Editing a nanobody against a Burkholderiales cupin domain protein

Target, a cupin domain protein from Burkholderiales: MAIHHAVPGELIAVRPLGSGLRQETTKTLYKSERLELFRMILLAGETKPVHQVPGELTVQCIEGLIELSFAGINEAMQRGDLKCLVGGEPFALKAFEDSSLLFTLLLHEH

Starting nanobody binder, numbered sequentially along the chain: EVQLVESGGRLVRTGGSLRLSCAASGFTVSISWMGWFRQAPGKEREVVAAINADDGSIWHADSVKGRFTISRDNAKNTVYLQMNSLKPEDTAVYYCAAVAREREDVPAKIYWGQGTQVTVSS

Here is the predicted structure of the unmutated complex.
Amino acid sequence: MAIHHAVPGELIAVRPLGSGLRQETTKTLYKSERLELFRMILLAGETKPVHQVPGELTVQCIEGLIELSFAGINEAMQRGDLKCLVGGEPFALKAFEDSSLLFTLLLHEH
Amino acid sequence: EVQLVESGGRLVRTGGSLRLSCAASGFTVSISWMGWFRQAPGKEREVVAAINADDGSIWHADSVKGRFTISRDNAKNTVYLQMNSLKPEDTAVYYCAAVAREREDVPAKIYWGQGTQVTVSS
């Protein structure tokens, strides 16, 4: 079984991974024509530039501590912090601690 | 006024040791995280070592693990970076950073020091 996306109506566990975080990888949790959810894993010291996504999205810090760089501004995000971004603009993530983030992407038709 | 003041950066020979300190003052809110970054000429700033102020856990980058040790004076808002077995590639400006949140329902802010130069000669 290589495909592990949830189906509509299925519960998805997005709680902190805790001690198991370093054994996990970034993966898609749900994807339809209009919506994609995935959990991103960033280990302490890692940086992930995101050049563009086409549509609106959210980035939520599930655990750890990251720096989000967007539009020339650097902001910290910890557990419980969420930021909504309009699509089409680049941003970057830097992990200060082992972190996991939940991304929700709106997949636009235009 | 919130301030982070680094000190201790200087020229040392390869194989030498150096201790950096960072004193935090003017914070009216608790600090949740403190750490050291470095930036070498022409490179991006990178996290070197960190301490979570809430539970005391520490982290060191693989490139410095076993050579550098972060520590904190619990009676002061001061963190230290003990740097041993220094190499020329450790040459950089070292920055202290702190993360603090005024209330649980607002985003945390990152505070940066002005940096202290460490130069490791052969």

The structures here were computed, so every effect on binding is a prediction rather than a measurement.

1. With V99T and R101Q in CDR3, predicted affinity decreased sharply from that of the starting design, which remained the reference (the best design so far). The binder's Val99 had rested against target Leu65 and Phe96, while its Arg101 had made a hydrogen bond to target Gln78 and a salt bridge to Asp81. The candidate could not be placed reliably on the target. Threonine brought a hydroxyl to a nonpolar contact and glutamine removed a positive charge, so either edit could have been responsible.

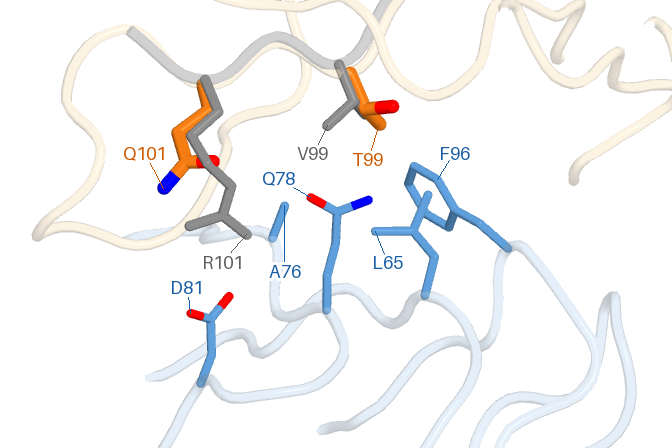
V99T and R101Q overlaid on the earlier pose, with old side chains gray, new ones orange, and target Leu65, Ala76, Gln78, Asp81 and Phe96 blue. Dashes in these pictures mark polar contacts in a single prediction; the description keeps to bonds found in a majority of the models.

2. The CDR1 edits T28P and S32N were predicted to boost binding, and this candidate became the reference. Binder position 28 had no lasting target contact as either residue, and Asn32 only grazed target Gln78, as serine had. Proline may have restricted the loop's shape, but the contacts at these positions did not explain the gain or assign it to either edit.

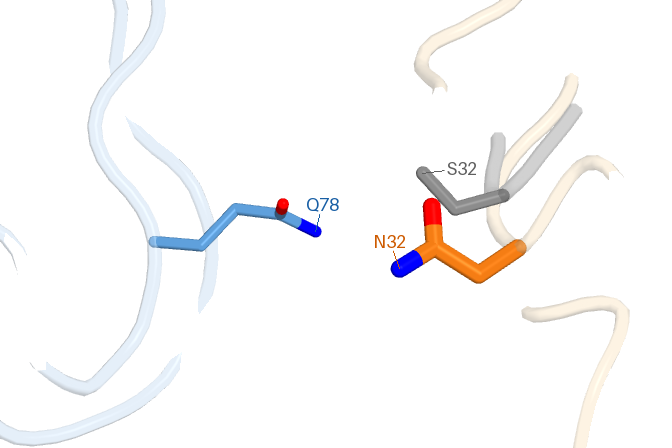
S32N beside target Gln78.

3. The candidate carrying W33N in CDR1 and R101N was predicted to bind far more weakly. The binder's Trp33 had lain against target Leu65, Phe96 and Glu97, also forming a hydrogen bond to Glu97. After the edits, no dependable binding arrangement emerged. Asparagine probably replaced neither the broad surface of the indole ring nor the reach and charge of arginine.

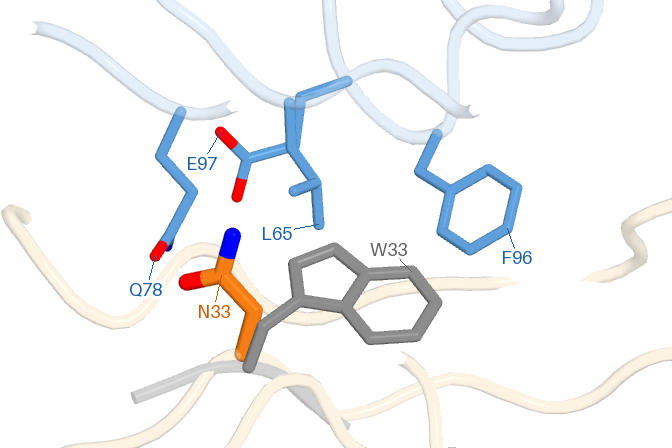
W33N overlaid on the earlier pose, near target Leu65, Gln78, Phe96 and Glu97.

4. V99H alone was predicted to diminish binding greatly. In the reference, the binder's Val99 sat against target Leu65, whereas with histidine the nanobody's position became uncertain. A larger, more polar ring apparently did not suit a site occupied by a compact hydrophobic side chain. Changing position 99 was thus costly even with the binder's Arg101 intact.

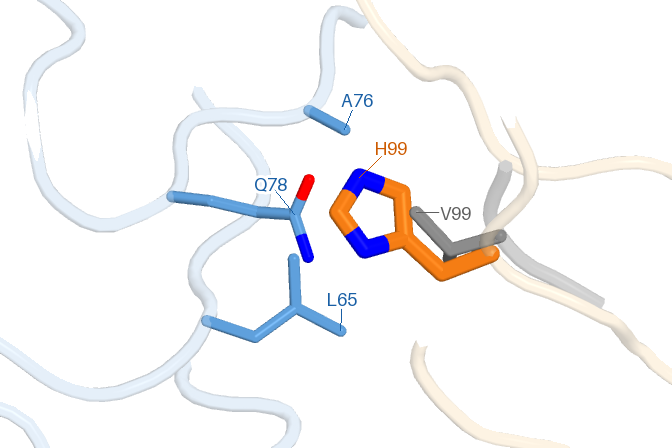
V99H overlaid on the earlier pose, near target Leu65, Ala76 and Gln78.

5. Predicted affinity decreased steeply with V99N and R101H. The original binder residues had supplied nonpolar contact with target Leu65 and polar bonds to Gln78 and Asp81, and the candidate yielded no trustworthy complex. An amide is a poor partner for leucine, while histidine is shorter than arginine and mostly uncharged at neutral pH, so both edits plausibly contributed.

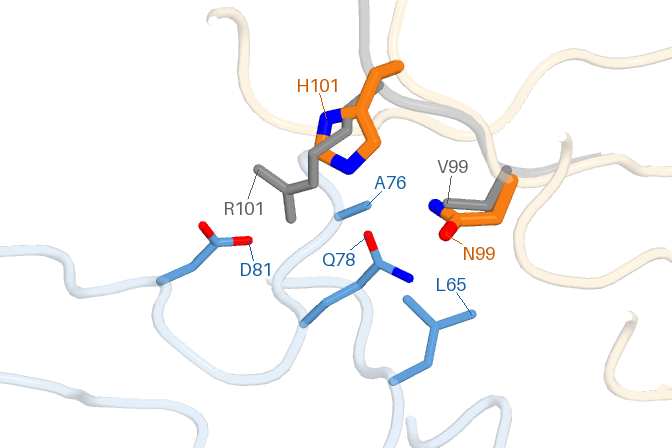
V99N and R101H overlaid on the earlier pose, with target Leu65, Ala76, Gln78 and Asp81.

6. V106E in CDR3 was predicted to diminish binding. Neither valine nor glutamate made sustained contact with the target, but the backbone hydrogen bond between the binder's framework Arg45 and target Lys94 disappeared. The effect seemed indirect, perhaps arising from a changed loop shape or from added negative charge facing a site with several acidic residues.

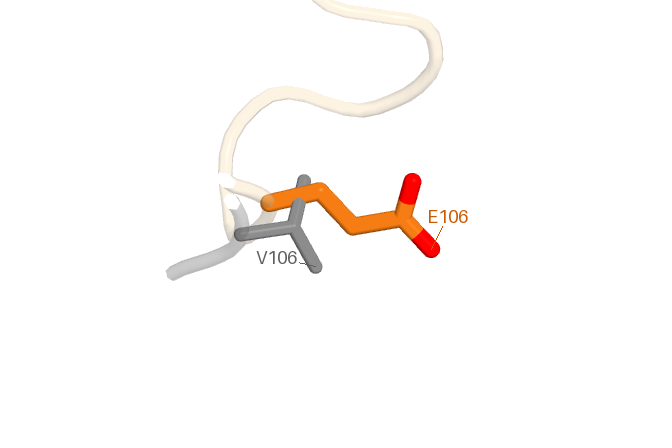
V106E, with the earlier binder overlaid on the new pose and no target residue close enough to draw.

7. A108L, also in CDR3, caused a large decrease in predicted affinity. The binder's Ala108 had only brushed target Ala76 and Gln78, yet the leucine candidate could not be positioned with any certainty. A light contact need not mean spare room, and the bulkier side chain may have crowded the interface.

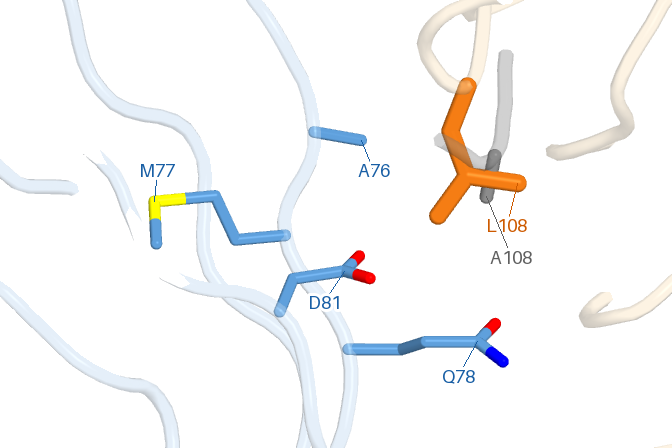
A108L near target Ala76, Met77, Gln78 and Asp81.

8. With I58T in CDR2 and A100V in CDR3, the nanobody was predicted to bind more weakly. Neither original residue had touched the target consistently, and the candidate's placement was unreliable, so contacts offered no explanation. Extra bulk between the binder's Val99 and Arg101 might have disturbed them, but the two edits were not tested separately.

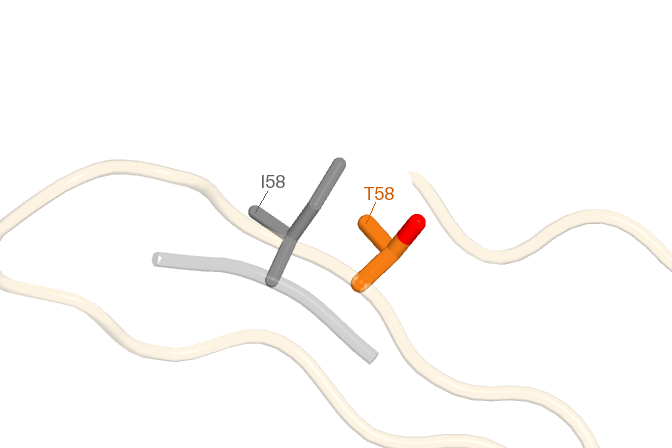
I58T, with no target residue close enough to draw.

9. N52P in CDR2, combined with R101G, was predicted to diminish binding severely. The binder's Asn52 had formed a hydrogen bond to target Glu97, and its Arg101 had engaged target Gln78 and Asp81. No well-defined complex remained. Neither proline nor glycine has a side chain able to make those bonds, and both alter backbone flexibility, which may have added to the loss.

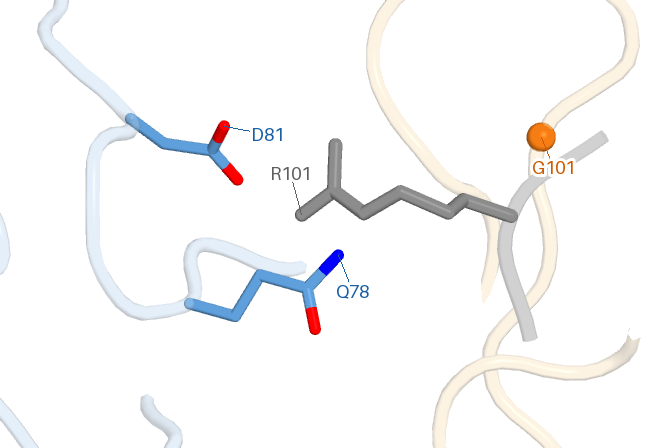
R101G beside target Gln78 and Asp81.

10. Predicted affinity decreased with N32H and the CDR3 edit I110V. The binder's His32 made fuller contact with target Gln78 than asparagine had. However, where its Ile110 had spanned target Glu67, Ala76 and Phe96, valine reached only Phe96, and the bond between binder Arg45 and target Lys94 was lost. The shorter side chain may have cost more than histidine added, although neither edit was isolated.

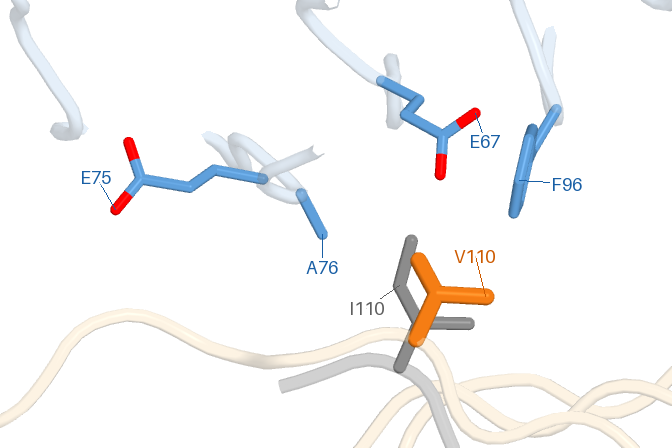
I110V with target Glu67, Glu75, Ala76 and Phe96.

11. A50I in CDR2 left predicted affinity essentially unchanged and was not carried forward. The binder's Ala50 had skimmed target Phe96, and isoleucine made similarly faint contact with target Ala44, Phe96 and Glu97. The position appeared to have room for a larger residue, without that residue fitting closely enough to help.

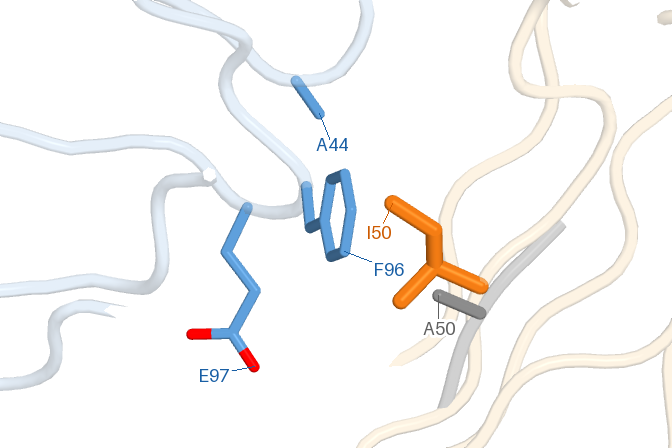
A50I near target Ala44, Phe96 and Glu97.

12. The candidate with R101H and I110M was predicted to bind much more weakly. In the reference, binder Arg101 bonded to target Gln78 and Asp81, and binder Ile110 lay across target Glu67, Ala76 and Phe96. The candidate had no credible binding geometry. Loss of arginine's charge was a likely contributor, though flexible methionine may also have fitted less well than branched isoleucine.

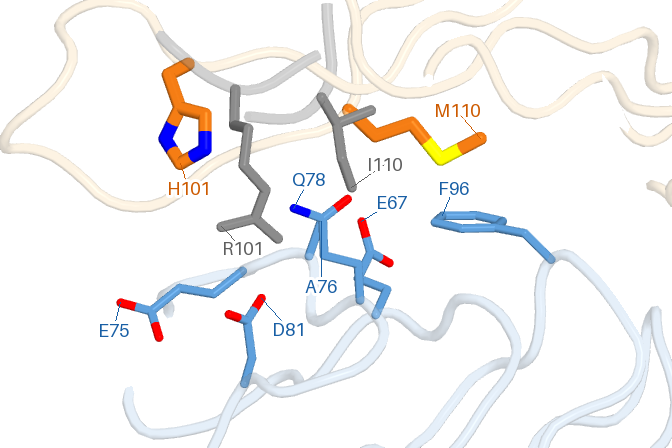
I110M and R101H with target Glu67, Glu75, Ala76, Gln78, Asp81 and Phe96.

13. W33R with R101N was predicted to diminish binding. The binder's Arg33 traded tryptophan's broad contact for a salt bridge to target Glu97, while its Asn101 scarcely reached target Gln78 and made no bridge to Asp81. Elsewhere, binder Asn32 settled against target Gln78, and binder Asp54 paired with target Arg79. The loss was smaller than for candidate 3, which differed only in having asparagine at position 33, suggesting that charge pairing with target Glu97 offered partial compensation.

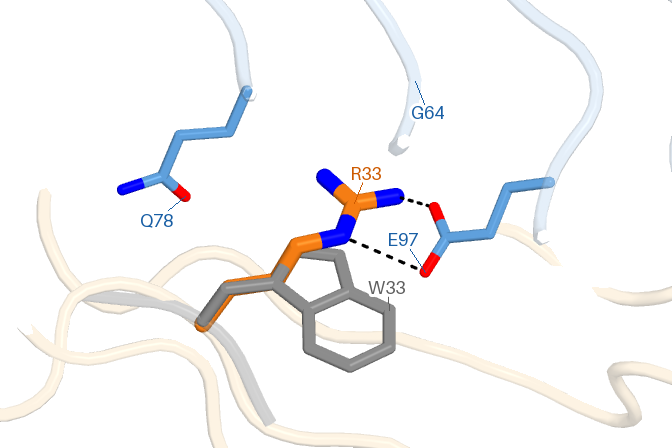
W33R near target Gly64, Gln78 and Glu97, with the earlier binder overlaid on the new pose.

14. Predicted affinity increased with A53L in CDR2, which joined T28P and S32N in the new reference. Binder position 53 made no persistent target contact before or after, but the binder's Asn32 gained a hydrogen bond to target Gln78. Leucine may have adjusted how the neighboring loops sat together, bringing the two amide side chains into alignment.

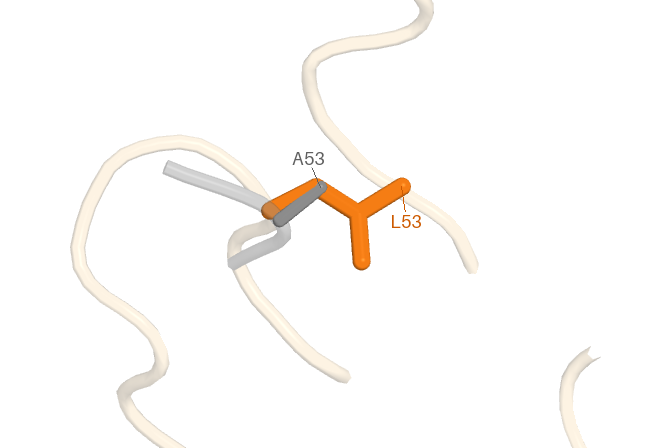
A53L, with no target residue near enough to be shown.

15. With S30G in CDR1, the candidate was predicted to bind more weakly than the new reference. Neither serine nor glycine engaged the target steadily, but the hydrogen bond from binder Asn32 to target Gln78 was lost. Glycine allows more backbone conformations, which in this version of the loop may have let the asparagine drift.

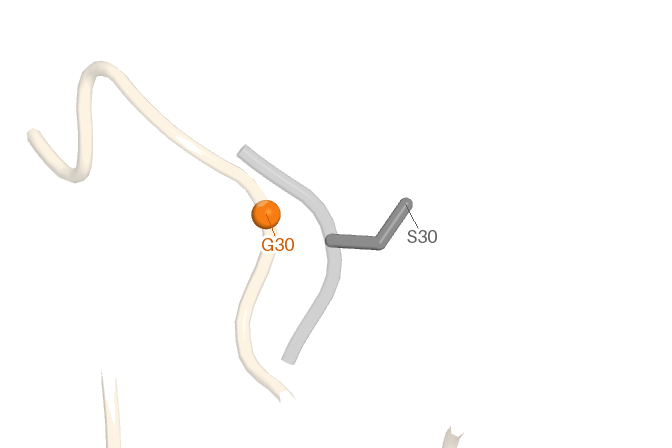
S30G, with no target residue near enough to be shown.

16. P28I produced a large decrease in predicted affinity. Binder position 28 still had no regular target contact, but the nanobody shifted. Its Trp33 left target Phe96, and its Arg101 lost the bonds to target Gln78 and Asp81. New contacts of binder Val99 with target Ala76 and binder Pro107 with target Glu75 evidently did not compensate. In this sequence, proline may have helped to hold CDR1 in place.

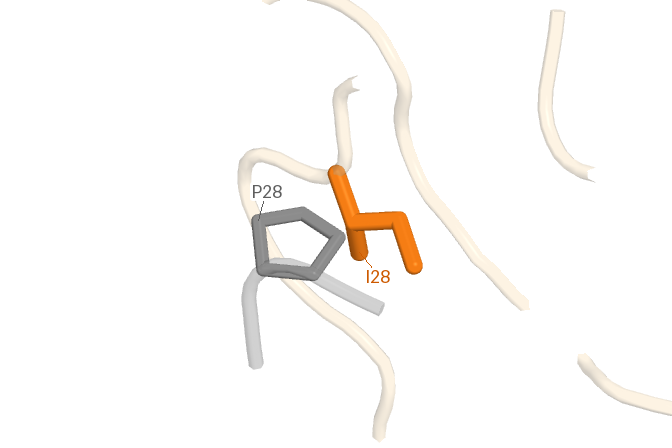
P28I, with no target residue close enough to draw.

17. Together, P28I and S30G were predicted to boost binding, and the candidate became the reference. Neither binder position made lasting contact with the target before or after, so the contacts did not explain why two individually unfavorable edits helped as a pair. Perhaps glycine permitted a loop shape that accommodated isoleucine. Adding up the effects of the single edits would have pointed the opposite way.

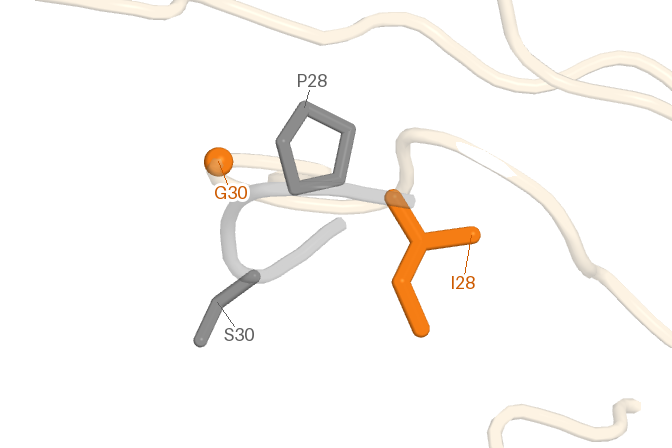
P28I and S30G, with no target residue close enough to draw.

18. V106E, made on this reference, was predicted to diminish binding greatly. The edited position again had no stable target contact, but binder Asn52 lost its bond to target Glu97, and binder Arg101 lost target Gln78 and Asp81. In exchange, binder Asp55 formed a salt bridge to target Arg79, while target Ala76 gained contact with binder Val99 and a backbone hydrogen bond with binder Ala108. As in candidate 6, glutamate seemed to act indirectly, and here the new contacts appeared to be poor substitutes for the old.

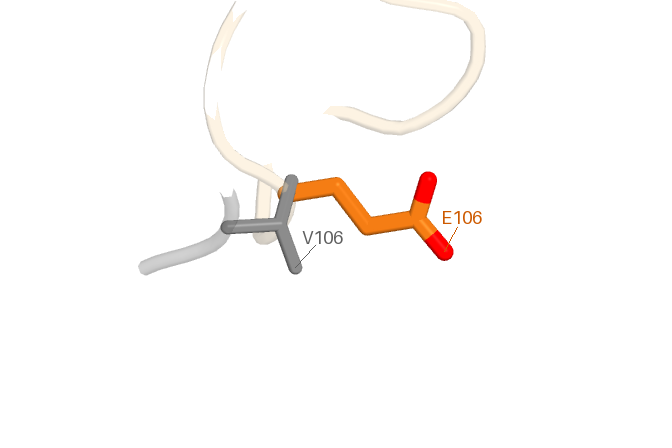
V106E, with the earlier binder overlaid on the new pose and no target residue near enough to be shown.

19. Predicted affinity decreased sharply with N32L and I110Y. The binder's Asn32 had bonded to target Gln78, and its Ile110 had fitted against target Glu67, Ala76 and Phe96. The candidate could not be reliably placed. Leucine cannot make the side-chain hydrogen bond and tyrosine may have been too bulky, but their shares in the loss were unresolved.

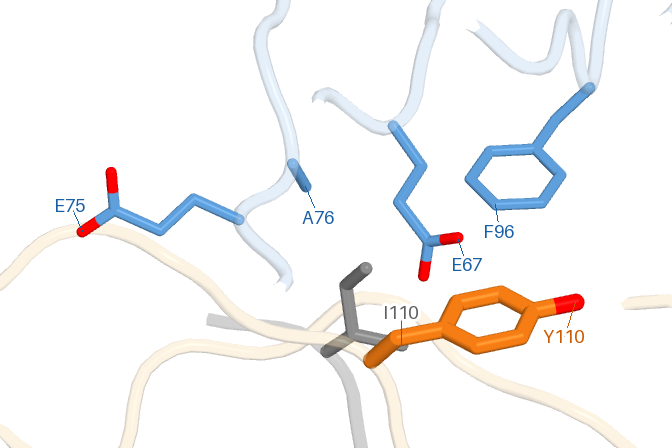
I110Y with target Glu67, Glu75, Ala76 and Phe96.

The best design overall was candidate 17: EVQLVESGGRLVRTGGSLRLSCAASGFIVGINWMGWFRQAPGKEREVVAAINLDDGSIWHADSVKGRFTISRDNAKNTVYLQMNSLKPEDTAVYYCAAVAREREDVPAKIYWGQGTQVTVSS

It differed from the start by T28I, S30G, S32N and A53L and was predicted to bind far more tightly, with moderate confidence in the modeled interface. Of the changed residues, only Asn32 contacted the target steadily.

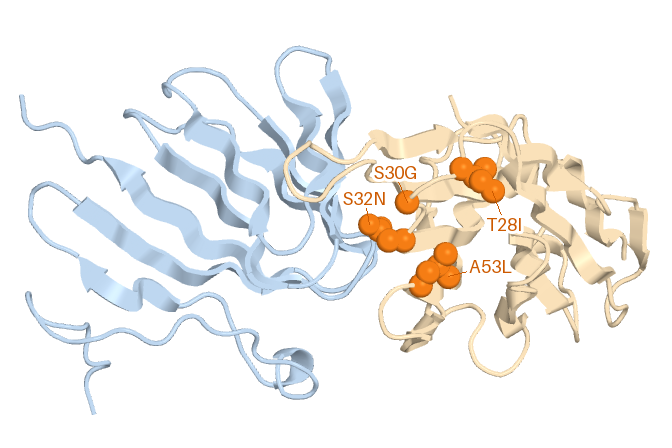
The final complex, with the target pale blue, the binder pale orange and the side chains that differ from the start as orange spheres.

The predictions favored a binder that covered the target's hydrophobic Leu65 and Phe96 and supplied polar partners around them. On the binder, that cover came from aromatic Trp33 and Phe37, compact nonpolar Val99 and branched Ile110, with Trp59 resting on target Ala44. Target Glu97 took hydrogen bonds from binder Trp33 and Asn52, and target Lys94 shared a backbone hydrogen bond with binder Arg45. Target Gln78 and Asp81 were best served by the binder's long, positive Arg101, with the amide of its Asn32 also bonding to Gln78. Every candidate that replaced Arg101 was predicted to bind more weakly, although each carried a second edit.

Within the binder, the predictions argued against histidine at 99, leucine's bulk at 108 and glutamate at 106. Less directly, through paired edits, they also argued against other polar residues at 99 and against replacing Trp33, Asn52 or Ile110. They favored keeping those contacts and adjusting nearby CDR1 and CDR2 positions, with leucine at 53, and with isoleucine at 28 and glycine at 30 introduced together.